The target is a DUF1870 family protein from Streptomyces.

Target sequence: MTPAAFKTTREMLGLSDGWLADHLGVSSRTVRNWEAGKYPVPHGVEVQMDALKRETRAEVDRLVASLHGKPAPQLATYRNDADYQAANPESKFPASWHRAVVARVALQMPAVGIVYAEENAGLKDGE

Starting minibinder: SIAKEIQKIIIALFDLATTVERPLVKRLKELKAEGASKEAIKEVKDQLEEIYDILDYLYKALEKAKKLQKKLEGESD

Co-folded model of the target and the binder:
């Protein structure tokens, strides 16, 4: 895995270097040095990056399936980790990852409306 | 080639350094979470810095081995 592929994959998944460092059990310095090309990316790390890509694809597919056939579908996402984790306590991922998931859903389903969960609550109140 | 075999060995040393880094990163998190002394935390941080110094030397060695490979391939052509 090249430094460019490593950095592009991390960014594409909406993961910070700090989150990824914690997930991999290394320092943020090590993650930055992989991205800079100072350290070669280990094969075991490449395997873990591929696993993260598969998990992300699985969630995109689940959401697409759940919205299939709905007229004017809406999909909630989150401003920050606290809001995301409160609504999704079982998720290991940050809110930025979820926003990246939702963006991919919208690429497959152009009619999807993307809102923050708090905006849905406000819209219900303003009906 | 010798240059390629040297590169393979250096890359394997980078992989080993990751296996040594992981328990030290875990230990540092544990010490911080239990409110350990600044001295105990510093000792683990110093061990991590020793690993990063070694990695910096391996980086320089890898760059030299790549340059040697390029020279040998150019002379073979």
């Amino acid at each position: 895995m090249t430094p460019a592929a490593f950095k592009t994959t991390r960014e594409m998944l909406g993961l910070s270097d700090g989150w990824l460092a914690d997930h991999l059990g290394v320092s943020s310095r090590t993650v930055r040095n992989w991205e800079a090309g100072k350290y070669p990316v280990p094969h075991g790390v490449e395997v873990q990056m591929d696993a993260l890509k598969r998990e992300t694809r699985a969630e995109v597919d689940r959401l697409v399936a759940s919205l299939h056939g709905k007229p004017a579908p809406q999909l909630a996402t989150y401003r920050n980790d606290a809001d995301y984790q409160a609504a999704n306590p079982e998720s290991k991922f940050p809110a930025s990852w979820h926003r990246a998931v939702v963006a991919r859903v919208a690429l497959q389903m152009p009619a999807v409306g993307i809102v923050y969960a708090e905006e849905n609550a406000g819209l219900k109140d303003g009906e | 080639s010798i240059a390629k075999e040297i590169q393979k060995i250096i890359i394997a040393l980078f992989d080993l350094a990751t296996t040594v880094e992981r328990p030290l990163v875990k230990r540092l998190k544990e010490l911080k979470a239990e409110g350990a002394s600044k001295e105990a935390i510093k000792e683990v941080k110093d061990q991590l810095e020793e690993i990063y110094d070694i990695l910096d030397y391996l980086y320089k060695a890898l760059e030299k081995a790549k340059k040697l490979q390029k020279k040998l391939e150019g002379e073979s052509d």

All structures and binding outcomes here were computed, and none was measured at the bench.

## Design 1: positions 14 and 21

When phenylalanine 14 to leucine and glutamate 21 to methionine went into the binder, predicted affinity fell sharply. In the starting binder's first helix, Phe14 had rested against the target's Tyr39 and Pro40, while Glu21 touched Val26 and hydrogen-bonded to Ser27 and Thr30. The variant could not be placed reliably. It gave up both an aromatic ring and a strong hydrogen-bond acceptor, so either swap could have been responsible.

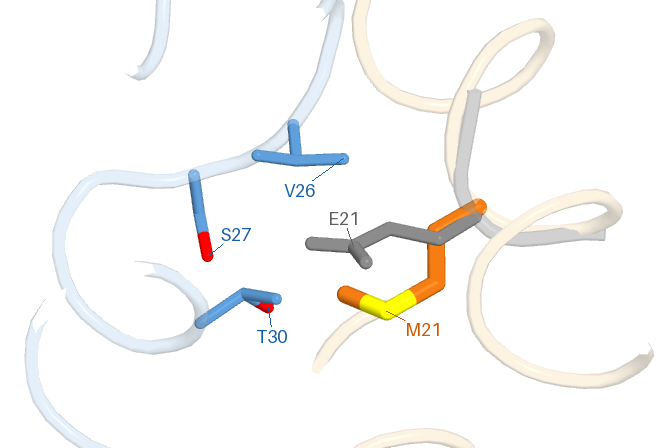
Glutamate 21 to methionine, overlaid on the earlier pose near target Val26, Ser27 and Thr30, with the old side chain gray, the new one orange and target residues blue. Only one of the repeated predictions is pictured each time, with dashes for its possible hydrogen bonds; the discussion ignores those that don't recur across predictions.

## Design 2: position 21

Glutamate 21 to serine, on its own, was predicted to be unfavorable for binding. No dependable binding mode emerged. Serine can hydrogen-bond, but it is uncharged and probably too short to reach the target's Ser27 backbone and Thr30 hydroxyl as glutamate had.

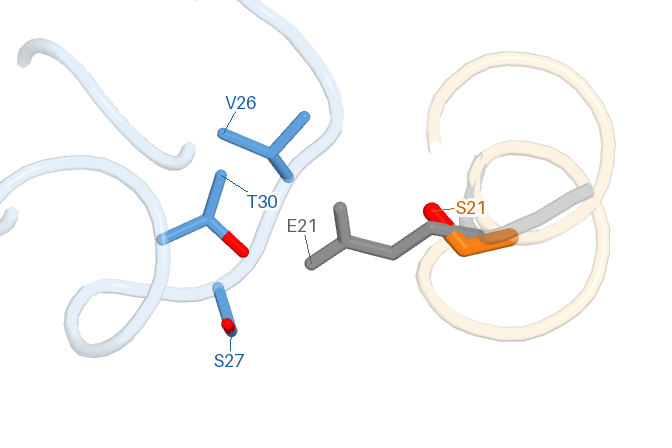
Glutamate 21 to serine, with target Val26, Ser27 and Thr30.

## Design 3: positions 49 and 56

According to the model, glutamate 49 to aspartate with aspartate 56 to histidine decreased binding. Both original acids, on the binder's second helix, had formed salt bridges with the target's Arg29, and Asp56 also paired with Lys38. The new pose was uncertain, but shortening one acid and removing the other plausibly left those positive charges poorly matched.

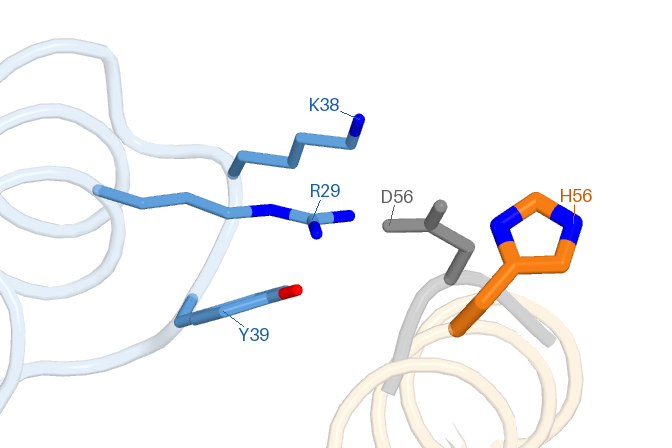
Aspartate 56 to histidine, with target Arg29, Lys38 and Tyr39.

## Design 4: position 14

Following phenylalanine 14 to asparagine, the complex showed severely impaired predicted binding. The model found no convincing placement. A small polar amide is likely a poor substitute for a broad nonpolar face against the rings of the target's Tyr39 and Pro40.

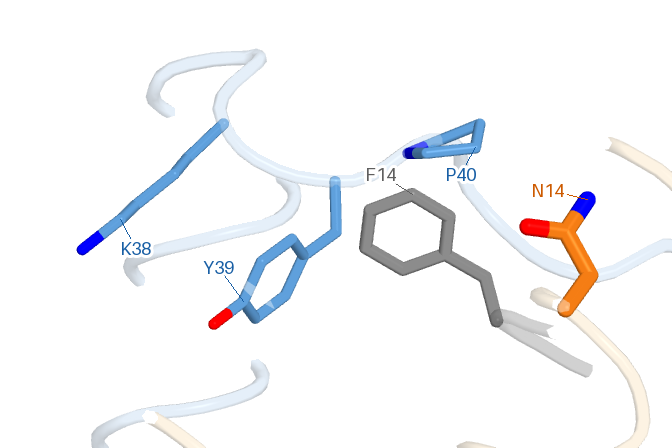
Phenylalanine 14 to asparagine, with target Lys38, Tyr39 and Pro40.

## Design 5: positions 29 and 55

Where lysine 29 to glutamine and leucine 55 to phenylalanine were made together, computed affinity slipped. The binder's Lys29 had paired with the target's Asp22, and Leu55 had leaned on Tyr39. Glutamine cannot form that salt bridge, and a rigid ring may have fitted badly at 55. With no trustworthy pose, I could not separate these explanations.

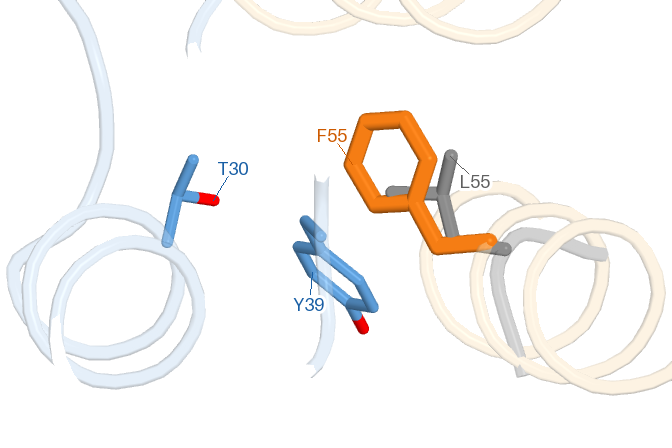
Leucine 55 to phenylalanine, with target Thr30 and Tyr39.

## Design 6: position 55

The verdict on leucine 55 to methionine was improved predicted binding. Both residues lay against the target's Tyr39, so the contacts alone did not explain the gain. Methionine's flexible, unbranched chain and polarizable sulfur may have settled better against the ring. This became the best design so far, and Met55 was carried forward.

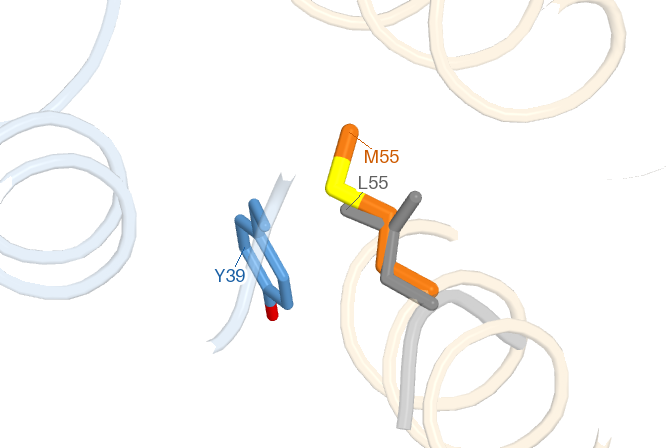
Leucine 55 to methionine, with target Tyr39.

## Design 7: positions 22 and 59

With arginine 22 to methionine and tyrosine 59 to histidine added, predicted affinity rose again. The binder's Arg22 had touched the target's Gly25 and hydrogen-bonded to the Leu24 backbone, whereas Met22 made nonpolar contact with Val26. On the second helix, His59 kept tyrosine's contact with the target's Lys38 and added a hydrogen bond to its backbone. Either change could have helped, and both stayed in the new best design so far.

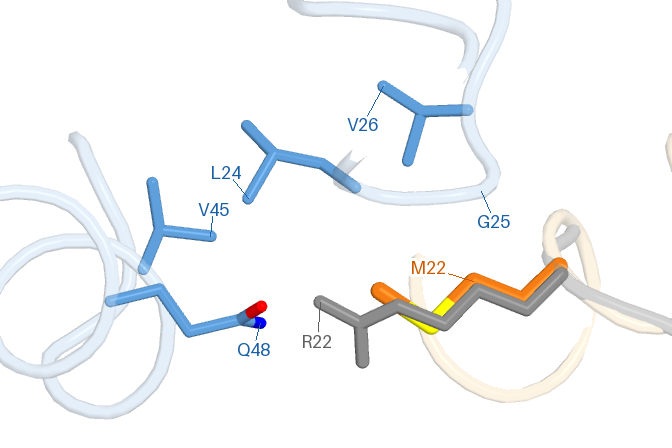
Arginine 22 to methionine, with target Leu24, Gly25, Val26, Val45 and Gln48.

## Design 8: positions 14 and 55

Phenylalanine 14 to tyrosine plus methionine 55 to glycine came out as strongly unfavorable for modelled binding. Tyr14 still met the target's Tyr39 and Pro40 and gained a hydrogen bond to the Lys38 backbone, but Gly55 only grazed Tyr39. The binder's Glu21 lost its close fit against Thr30, and Asp56 lost its Arg29 salt bridge and a hydrogen bond it had by then acquired to Tyr39. Glycine removes a side chain and tends to destabilize helices, making it a reasonable suspect, though tyrosine may have contributed.

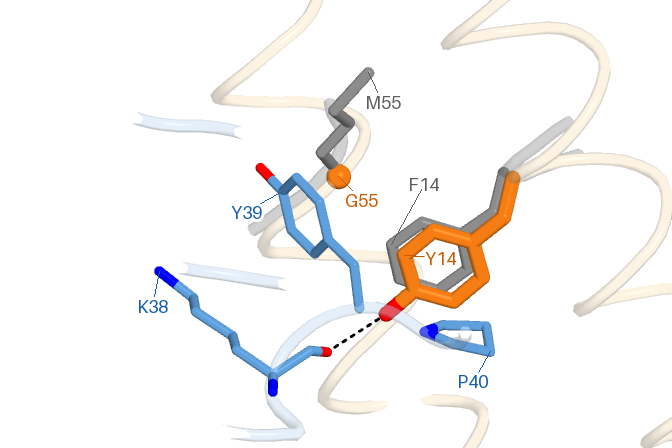
Phenylalanine 14 to tyrosine and methionine 55 to glycine, with target Lys38, Tyr39 and Pro40.

## Design 9: positions 18 and 52

In the structural model, threonine 18 to valine with tyrosine 52 to phenylalanine increased binding. Thr18, on the first helix, had only skimmed the target's Val26, Trp34 and Pro42, while Val18 sat against Trp34. Tyr52 had hydrogen-bonded to Ser27 and touched Arg29, whereas Phe52 lay against both and against Tyr39. The binder's Val25 also gained contact with Ser27, and Glu21 let go of that serine's side chain while still holding its backbone.

Each swap removed a hydroxyl, suggesting that nonpolar contact here was worth more than the lost hydrogen bonds. Neither was tested alone, and both were kept in the best design so far.

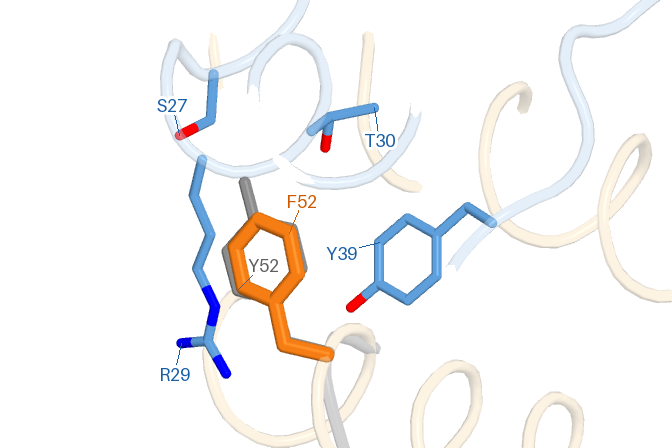
Tyrosine 52 to phenylalanine, with target Ser27, Arg29, Thr30 and Tyr39.

## Design 10: positions 21 and 25

After glutamate 21 to arginine and valine 25 to threonine, predicted binding was badly impaired. The model could not settle on a pose. Arginine reverses the charge and cannot accept the hydrogen bonds Glu21 took from the target's Ser27 backbone and Thr30. Threonine also introduced a hydroxyl where Val25 had touched Val26 and Ser27, so both swaps were plausible causes.

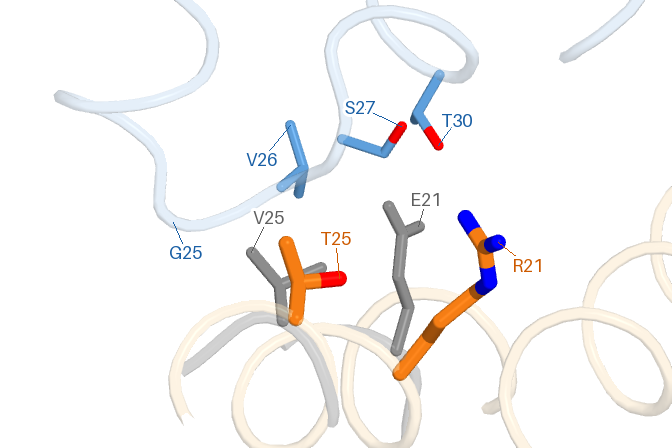
Glutamate 21 to arginine and valine 25 to threonine, overlaid on the earlier pose with target Gly25, Val26, Ser27 and Thr30.

## Design 11: position 70

Where lysine 70 to arginine was made, predicted affinity was essentially preserved. Neither residue, late in the second helix, engaged the target consistently. The binder's Phe52 lost contact with Tyr39 at no evident cost, and the swap was not kept.

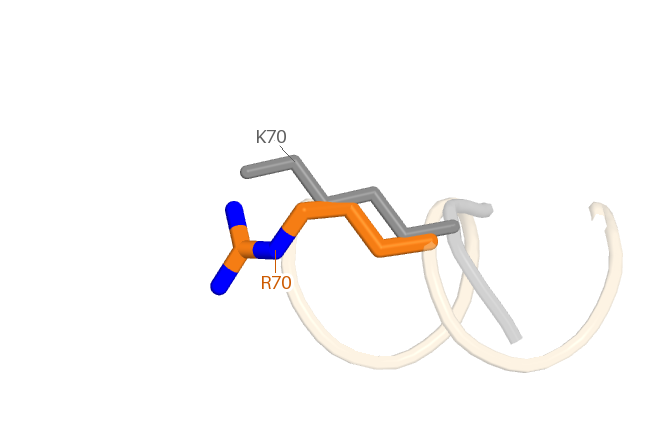
Lysine 70 to arginine, with no target residue near enough to draw.

## Design 12: position 14

The verdict on phenylalanine 14 to threonine was greatly reduced predicted binding. Thr14 still reached the target's Pro40 but no longer Tyr39. The binder's Phe52 and Asp56 also lost their hold on Tyr39, and Met22 left Val26. New contacts from Met55 and His59 to Tyr39, and from Glu21 to Ser27, did not compensate. As with asparagine, a small polar residue apparently could not fill the ring's place.

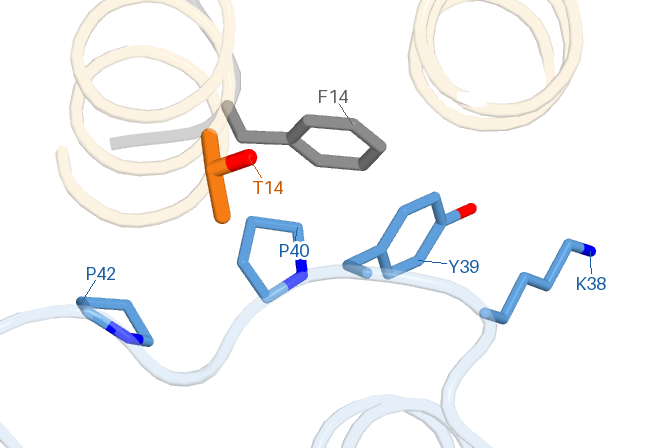
Phenylalanine 14 to threonine, with target Lys38, Tyr39, Pro40 and Pro42.

## Design 13: positions 14 and 52

When phenylalanine 14 to tyrosine went in alongside phenylalanine 52 to leucine, computed affinity dropped steeply. Tyr14 again hydrogen-bonded to the target's Lys38 backbone and touched Tyr39, but lost Pro40. Leu52 kept Ser27 and Arg29 without reaching Tyr39. The binder's Met55 and Asp56 lost Tyr39 too, and Val25 lost Ser27, although Asp53 gained a salt bridge to Arg29 and Glu21 a hydrogen bond to Ser27.

Both designs containing Tyr14 did poorly, so its hydroxyl may have shifted the fit, but each carried another swap that could share the blame.

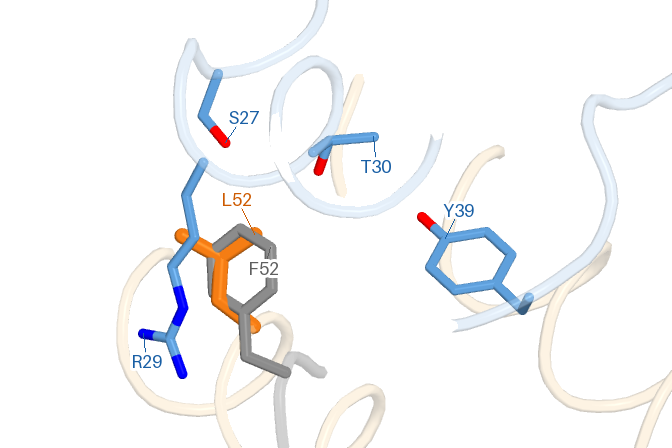
Phenylalanine 52 to leucine, with target Ser27, Arg29, Thr30 and Tyr39.

## Design 14: positions 45 and 75

Lysine 45 to glutamate with glutamate 75 to leucine was about neutral for predicted binding. Neither second-helix position made lasting contact with the target before or after, which probably explains why even a charge reversal passed unnoticed. Neither swap was retained.

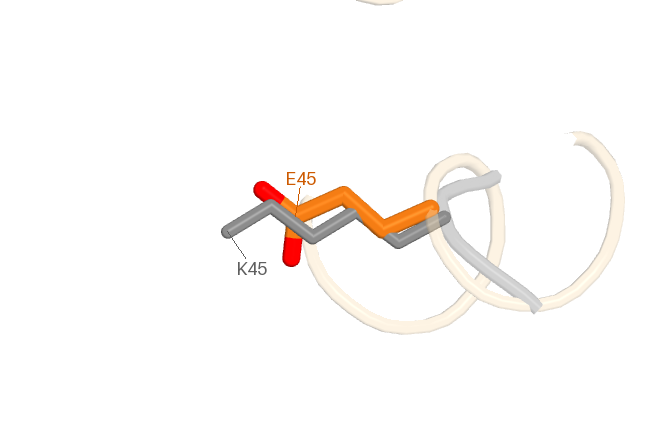
Lysine 45 to glutamate, with no target residue within drawing range.

## Design 15: positions 57 and 77

According to the model, tyrosine 57 to asparagine and aspartate 77 to asparagine left binding largely unaffected. Position 57 on the second helix and position 77 at the binder's tail had no stable target partners in either form. Phe52 again lost Tyr39, suggesting that this particular contact was marginal. The best design so far stood.

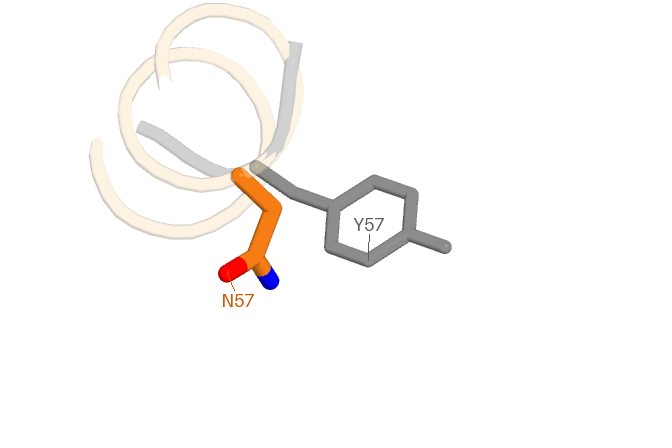
Tyrosine 57 to asparagine, with no target residue close enough to show.

## Design 16: position 56

Following aspartate 56 to tryptophan, the complex showed weaker predicted binding. Asp56 had formed salt bridges with the target's Arg29 and Lys38 and hydrogen-bonded to Tyr39, while Trp56 merely brushed Tyr39. The binder's Ile11 picked up Pro40 and His59 picked up Tyr39, which Phe52 lost. Together with the earlier histidine design, this suggested that the site needed negative charge more than aromatic surface.

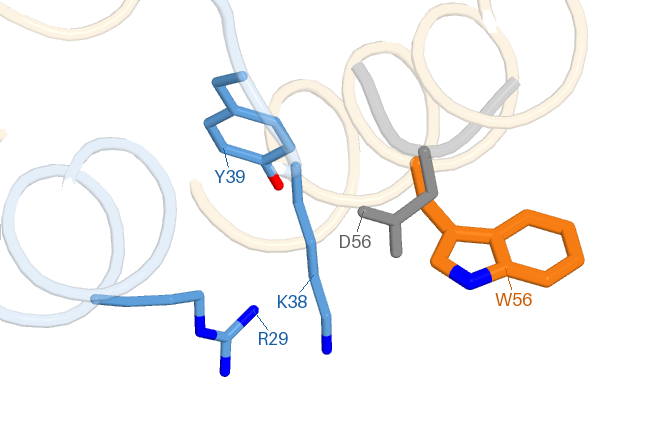
Aspartate 56 to tryptophan, with target Arg29, Lys38 and Tyr39.

## What the predictions favored

The overall best was design 9, which carried Val18, Met22, Phe52, Met55 and His59. Its interface was modelled with confidence, and its predicted binding was far better than the starting binder's.

Final sequence: SIAKEIQKIIIALFDLAVTVEMPLVKRLKELKAEGASKEAIKEVKDQLEEIFDIMDYLHKALEKAKKLQKKLEGESD

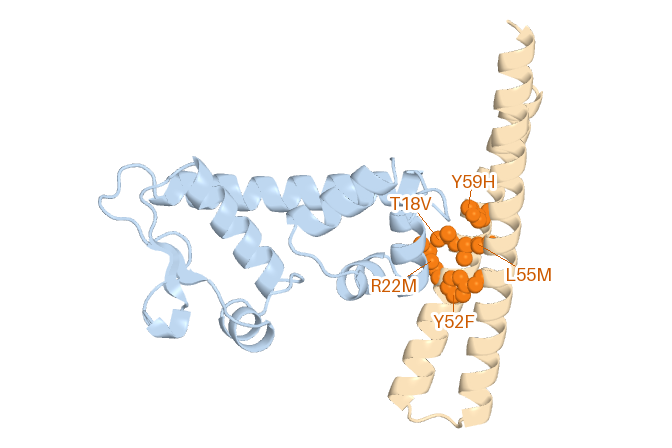
The final complex, with the target pale blue, the binder pale orange and side chains that differ from the start as orange spheres.

The predictions favored nonpolar side chains around the target's Tyr39 and Pro40: phenylalanine at binder position 14, where every design with a replacement did far worse, and methionine at 55. They also favored Val18 against Trp34, Met22 and Val25 against Val26, Phe52 against Ser27 and Arg29, and His59 at the Lys38 backbone, though these were only examined in paired swaps.

Among polar contacts, the predictions favored Glu21 as an acceptor for the target's Ser27 backbone and Thr30, and Asp56 as an acid facing Arg29 and Lys38. The binder's Glu49 and Lys29 supplied salt bridges to the target's Arg29 and Asp22, respectively, with less direct evidence of their importance.

The changes to avoid, by these predictions, were small polar residues at 14, loss of the acids at 21 or 56, and probably glycine at 55. Swaps away from the interface, at 45, 57, 70, 75 and 77, offered no computed gain.